The binder covers a patch of an actinomycete phosphoglycerate mutase where a loop rich in proline, glycine and alanine runs beside short stretches of helix. The surface is largely nonpolar, with exposed backbone and a few acidic side chains. The design is a 70-residue helical minibinder. All structures and binding effects described here come from computation, not from experiment.

Target sequence: MRLILVRHGQTPSNVAGELDTAVPGAPLTALGHRQADALPDALADEDVAGVYASVLTRTQLTAAPLAAARGLEVVVLDGLEEISAGDLEMRADDDAVAAYADTVAAWIDGDLAVEMPGGPDGHSFFDRYDAALATIAGAHPADATVVAFSHGAAIRTVAARHGGHADHRLLNTGAVVLEGSPAGWTVASWSLQPLGGAHLAGDTSHDVTGDPDPV

Starting binder: MEELQYALYKSAYEIKKRNDEDLERDMSKVIEIIRDLLDNSDDIEDFTESSRVFFTMLLNFAEKVVREHR

In silico complex, binder last:
Amino acid sequence: MRLILVRHGQTPSNVAGELDTAVPGAPLTALGHRQADALPDALADEDVAGVYASVLTRTQLTAAPLAAARGLEVVVLDGLEEISAGDLEMRADDDAVAAYADTVAAWIDGDLAVEMPGGPDGHSFFDRYDAALATIAGAHPADATVVAFSHGAAIRTVAARHGGHADHRLLNTGAVVLEGSPAGWTVASWSLQPLGGAHLAGDTSHDVTGDPDPV
Amino acid sequence: MEELQYALYKSAYEIKKRNDEDLERDMSKVIEIIRDLLDNSDDIEDFTESSRVFFTMLLNFAEKVVREHR
Repeated sequence: MRLILVRHGQTPSNVAGELDTAVPGAPLTALGHRQADALPDALADEDVAGVYASVLTRTQLTAAPLAAARGLEVVVLDGLEEISAGDLEMRADDDAVAAYADTVAAWIDGDLAVEMPGGPDGHSFFDRYDAALATIAGAHPADATVVAFSHGAAIRTVAARHGGHADHRLLNTGAVVLEGSPAGWTVASWSLQPLGGAHLAGDTSHDVTGDPDPV
Repeated sequence: MEELQYALYKSAYEIKKRNDEDLERDMSKVIEIIRDLLDNSDDIEDFTESSRVFFTMLLNFAEKVVREHR
């Protein structure tokens, strides 16, 4: 199958540099809504069979324009959530951001036993995310194209495990395309910029979950 | 509207994080504000469907936090 993993639109937490990972999550900014609204046209050449979102508000809000344009419902699915910041939740200071980024980098390097401070390890993260992708794959024909709205650090980490570049940024409404099945995914493409166009990128200087080296 | 949404989100988050003896009192104020916004949404000029989705999700979260507080 073809699985398009889209990072949610910009939030005030992205602008403030906050590690906002828990339910329910911040809403979209005005720019975040413009990013979401551009997705139907940006994906016009894709025959989308399904639209999924994590349990967070920002992914569901980002998914809604595409789902409406295609006559689909947004399927809310557990497991697509952002990498939990644990004890670092809602911090924006350099020490917290560096600790979050260092943990993510360790998982990408294969050290899955490293724990987020007060949070999960890499085994826990991959177990839930892989289960979510398997649920999506099991719901569609093998040749289907599906869009799933998820989060910057989560998408980057999963993509890196399947042959993506660990050092790539993923801006709000940027996307990674996975091809294959739960038995084996490959990264078919990585769109760093908003799918609606680079003019929608905005100020990314404080965006800590989409940047492999945010400090 | 986005500023109000974020302010209410931040308030609910901080009340949960503190998890103190005043949690139910303080969260009930946030819940009442959200309910008033939802109940009176037709009278609010820039209240969109995305606003409704957000406030409904925040309300459900805030109510769950109160129910689970000891």

At the start, binder helix 1 lays Q5, Y6, Y9, K10 and Y13 against the target, mostly on its loops. Binder helix 3 uses V53, F54, M57 and F61 to cover target V23, P24, P27, T57, Q60 and L61. Each mutant carries substitutions in the binder and is compared with the reference, the best design up to that point.

Y9M, in helix 1, ranks better than the starting design. The tyrosine hydrogen bonds to target D20 and lies across target P24, G25 and A26, whereas methionine keeps only G25 and A26. Binder Y13 now packs on target P24 and hydrogen bonds to the G25 backbone, so the slimmer side chain may give its neighbor room to settle on the loop. Y9M becomes the reference.

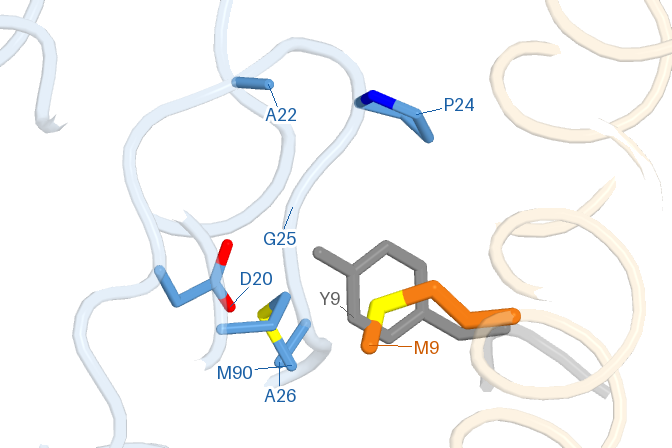
Y9M beside target D20, P24, G25 and A26, with the old side chain in gray, the new one in orange and target residues in blue. Each close-up shows one of several predicted models, with close polar atoms joined by dashes; the text goes by what most predictions agree on, which may be fewer bonds.

M57L, in helix 3, is predicted to bind much more weakly. Methionine stretches over target L56, T57 and Q60, but leucine touches only T57. The two are similarly hydrophobic, which suggests that the reach of the unbranched chain matters here.

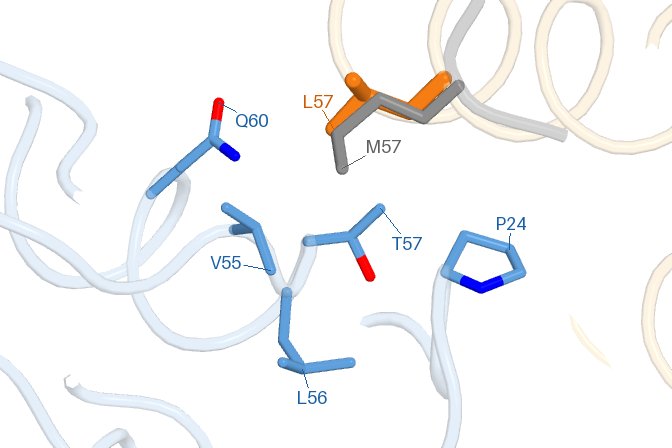
M57L with target L56, T57 and Q60.

With M9I, the design ranks lower. Isoleucine trades target A26 for P24 and keeps G25, while binder Y13 makes a backbone hydrogen bond to target A22. A side chain that branches close to the helix may fit this loop less comfortably than flexible methionine.

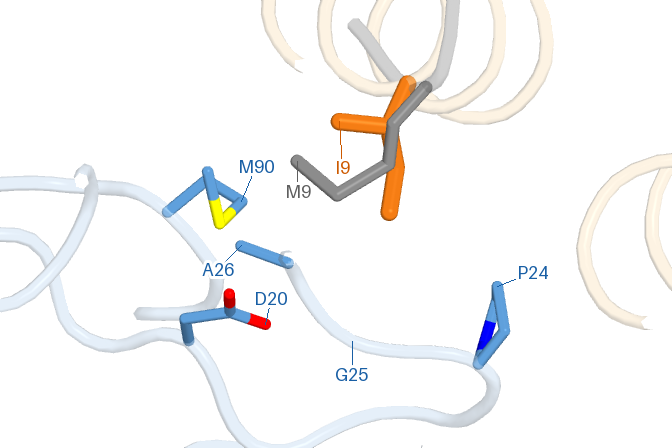
M9I with target P24, G25 and A26.

Y13R ranks about level with the reference. Arginine gives up the hydrogen bond to the target G25 backbone, but keeps P24 and M90, adds packing on A22 and E89, and forms salt bridges with D20 and E89. These gains may just offset the loss, as exposed charge pairs often contribute little once the cost of shedding water is paid. The reference keeps tyrosine.

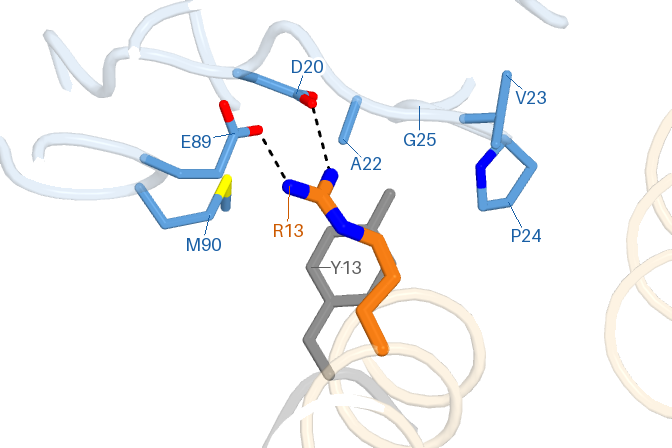
Y13R with target D20, P24, G25, E89 and M90.

The helix 3 pair F54D/F61M comes out far behind in the prediction. In the reference, binder F54 rests on target P27 and T57, and binder F61 on target P24. The mutant cannot be placed on the target with confidence, so its contacts are unknown. Aspartate is a poor chemical match for a largely nonpolar spot, but the effects of the two substitutions cannot be separated.

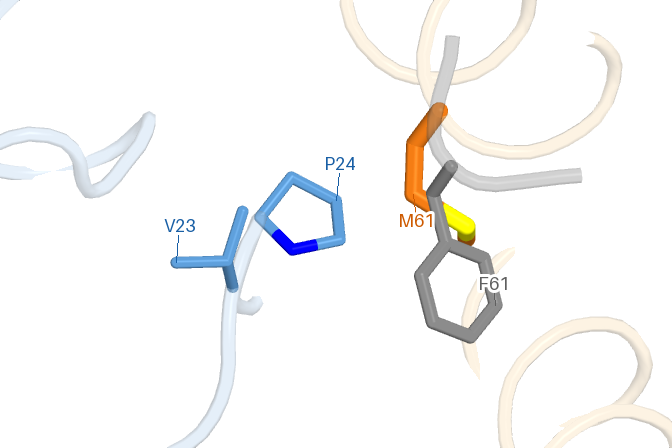
The F61M substitution with target V23 and P24.

K10V is predicted to bind worse. Lysine pairs its charge with target E18 and packs against target M90, while valine makes no lasting contact with the target. It is probably too short for the packing, and it has no charge for the salt bridge.

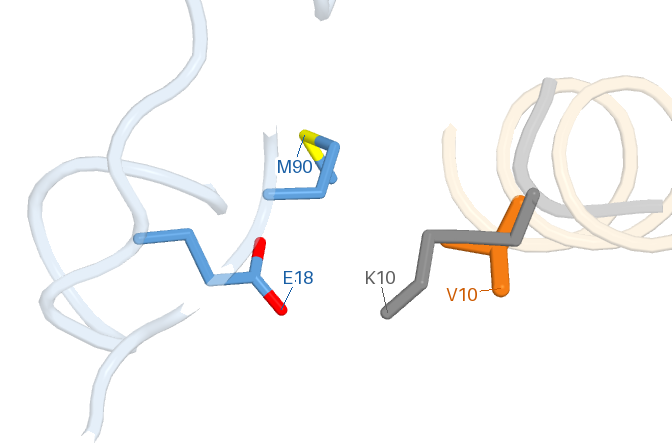
K10V with target E18 and M90.

Y13F ranks worse. Without the hydroxyl, the ring loses its hydrogen bond to the target G25 backbone and leaves P24, lying on E89 and M90 instead. The hydroxyl therefore seems to hold the ring against the loop.

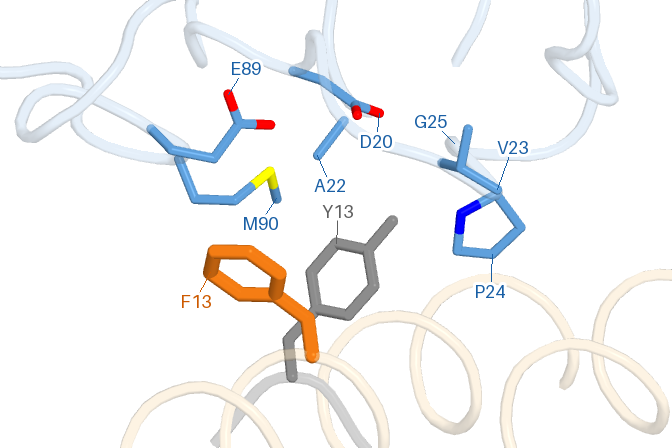
Y13F with target P24, G25, E89 and M90.

For L58V, in helix 3, the prediction is weaker binding. Leucine only grazes target P24, and valine actually packs on it. However, binder Y13 loses both P24 and its bond to the target G25 backbone. That indirect loss may outweigh the new contact, and valine is also less at home in a helix.

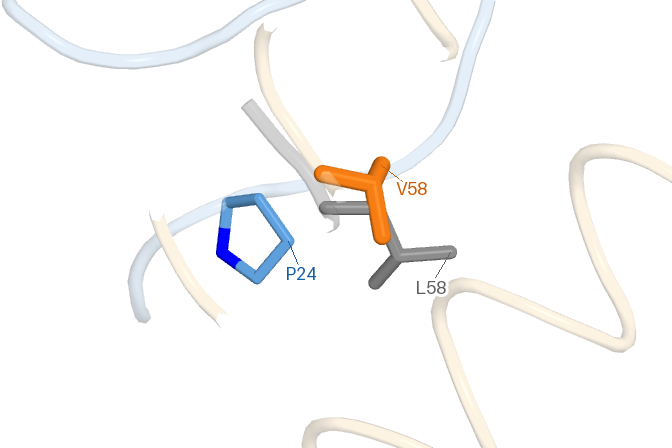
L58V with target P24.

F54L ranks far lower. Leucine touches the same target residues as phenylalanine, P27 and T57, and the shifts elsewhere are mixed, with binder Y13 leaving target P24 and binder Y6 gaining target P27. The contacts do not account for so large a drop. One possibility is that a flat aromatic face covers the proline better than a branched chain does.

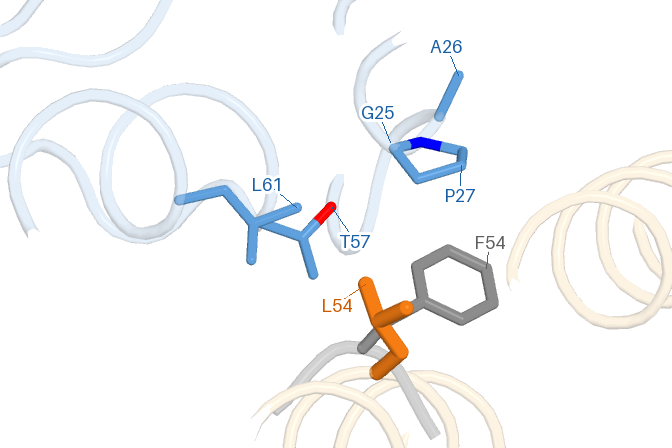
F54L with target P27 and T57.

F54K is predicted to bind far worse, and no reliable bound arrangement emerges. Lysine takes the ring away from target P27 and T57 and brings a charge to a spot with no obvious partner for it. Even as a lone substitution, a charged residue here appears enough to unsettle the modelled complex.

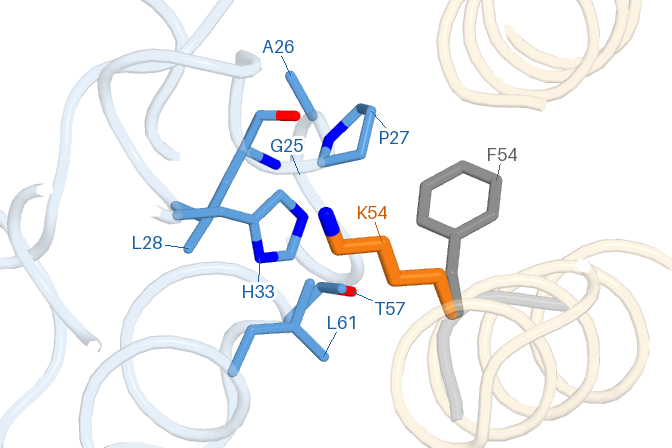
F54K laid onto the earlier design's pose, with target P27, T57 and L61.

S50G/M57L comes out behind the reference. Serine only brushes target H33 and L61, and glycine just skims L61. Leucine again keeps target T57 while losing L56 and Q60, and binder V53 comes off target L61. The drop is smaller than for M57L alone, so glycine may allow some adjustment, perhaps reflected in new packing of binder L58 on target P24.

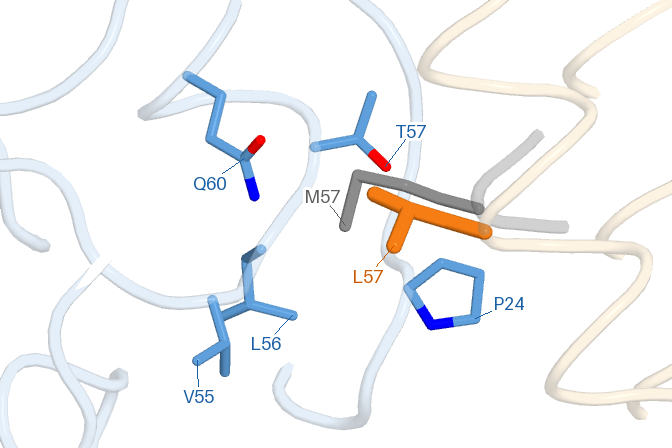
The M57L substitution with target L56, T57 and Q60.

Q5P, near the start of helix 1, is predicted to bind more weakly. Glutamine packs on target P27, which proline hardly reaches, and binder E2 loses target P12. Proline also lacks the backbone NH used in helical hydrogen bonding, so it may disturb this end of the helix.

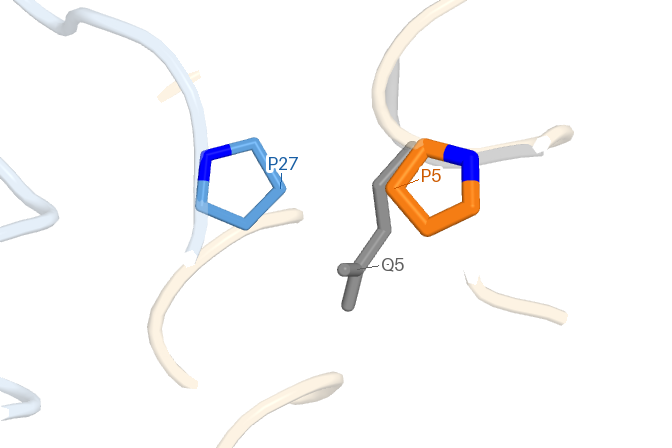
Q5P with target P27.

F54Y/F61W is predicted to bind more tightly. Binder Y54 retains target P27 and T57, adds A26 and L61, and hydrogen bonds to the G25 backbone. Binder W61 keeps target P24, adds packing on V23 and hydrogen bonds to the V23 backbone. Both substitutions preserve an aromatic face while adding a hydrogen bond donor, which plausibly suits a nonpolar loop with exposed backbone. Neither is tested alone, so the gain belongs to the pair. The reference is now Y9M/F54Y/F61W.

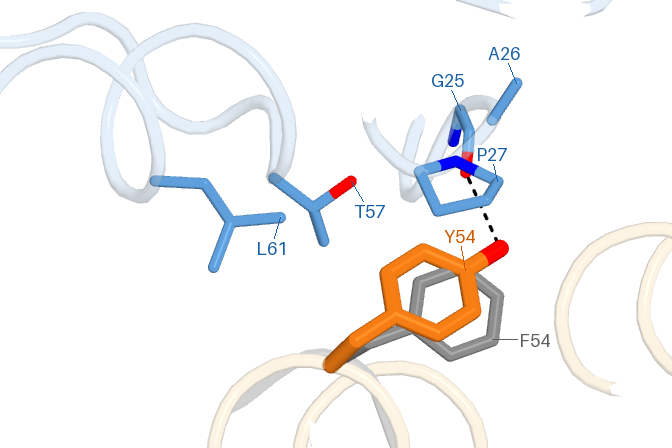
The F54Y substitution with target G25, A26, P27, T57 and L61.

M9Q/Y13L ranks far worse than this reference. Glutamine touches target G25 and A26 just as methionine does, though it is more polar. Leucine keeps only target M90, losing P24 and the bond to the G25 backbone. The visible losses are at binder position 13, but a polar amide at position 9 could share responsibility.

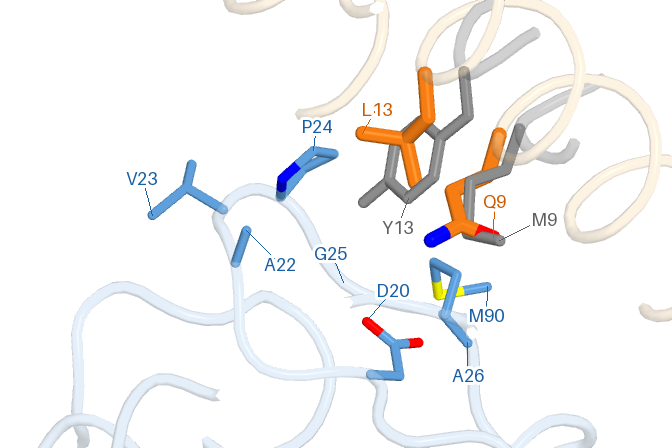
M9Q and Y13L with target P24, G25, A26 and M90.

Y13F, now in the Y54/W61 background, ranks lower. As before, phenylalanine loses target P24 and the G25 hydrogen bond and rests on E89 and M90. New packing by binder E2 and L58 does not compensate. Seeing the same change in two backgrounds strengthens the case that the hydroxyl matters.

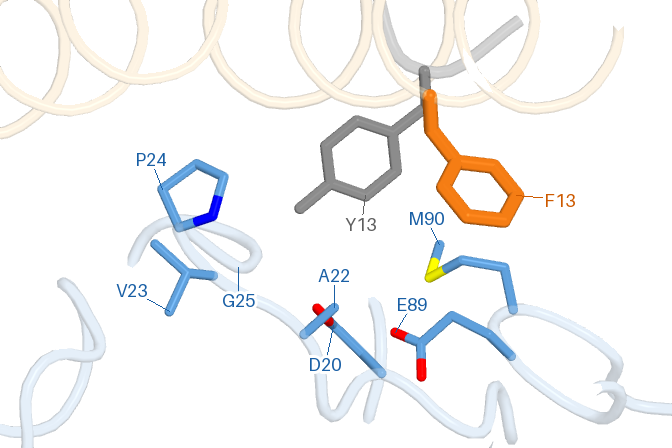
Y13F with target P24, G25, E89 and M90.

For E2R/W61E, predicted binding is much worse, and the binder has no dependable position on the target. In the reference, binder E2 packs on target H33, while binder W61 covers target V23 and P24 and bonds to the V23 backbone. Glutamate can supply neither the broad ring nor its NH donor. That is a plausible cause, although the charge reversal at binder position 2 may contribute.

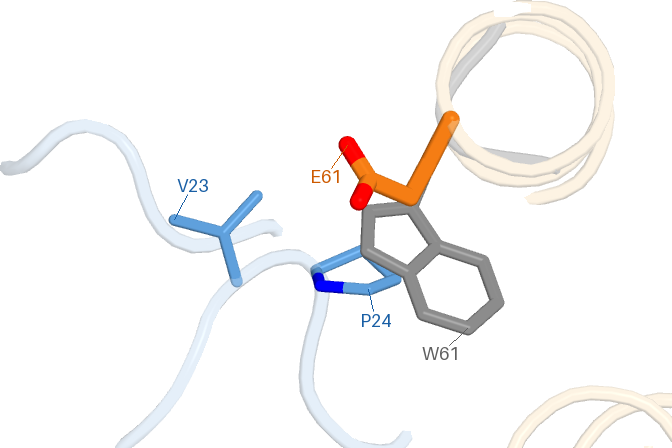
W61E laid onto the earlier design's pose, with target V23 and P24.

Y6I comes out behind in the prediction. Isoleucine preserves the packing on target P12, A26 and P27 but cannot hydrogen bond to E18, and binder Y54 loses target L61. Nonpolar contact alone seems an incomplete replacement for a ring with a polar tip.

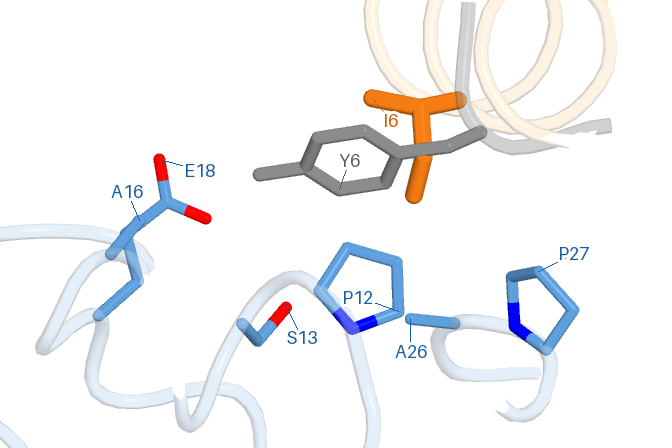
Y6I with target P12, E18, A26 and P27.

Y13I is predicted to bind worse. Tyrosine's contacts with target P24, G25 and M90 all disappear, and isoleucine finds no consistent partner. Binder W61 also loses its bond to the target V23 backbone. Of the replacements for Y13, only arginine holds level, suggesting that the position needs both length and a polar end.

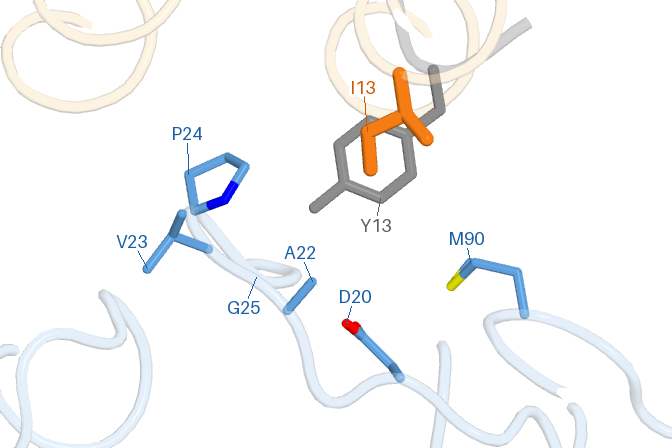
Y13I with target P24, G25 and M90.

The best design overall is Y9M/F54Y/F61W, which ranks far higher than the starting binder and has a confidently predicted interface.

Final binder: MEELQYALMKSAYEIKKRNDEDLERDMSKVIEIIRDLLDNSDDIEDFTESSRVYFTMLLNWAEKVVREHR

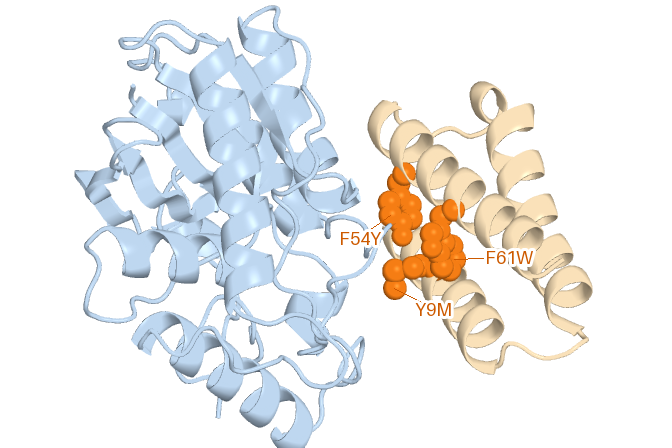
The final complex, with the target in pale blue, the binder in pale orange and the side chains that differ from the start as orange spheres.

The predictions favor a binder that covers the target loop from V23 to P27 with aromatic rings and hydrogen bonds to its backbone. Binder Y13 and Y54 both bond to target G25, and binder W61 to target V23. Position 54 appears to need an aromatic ring, and tyrosine there does best together with tryptophan at 61. At binder position 13, tyrosine and arginine fare about equally, the latter by turning to nearby acidic residues.

Around this center, the predictions favor flexible methionines, with binder M9 on target G25 and A26 and binder M57 on target T57 and Q60. Target E18 is best served by a hydrogen bond from binder Y6 and a salt bridge from binder K10, while binder Q5 and V53 add packing on target P27 and L61. They disfavor leucine or a charge at binder position 54, purely nonpolar replacements at 6, 10 and 13, isoleucine at 9, leucine at 57, valine at 58 and proline at 5. Giving up the ring at 61 also looks risky, though that change is only seen alongside other substitutions.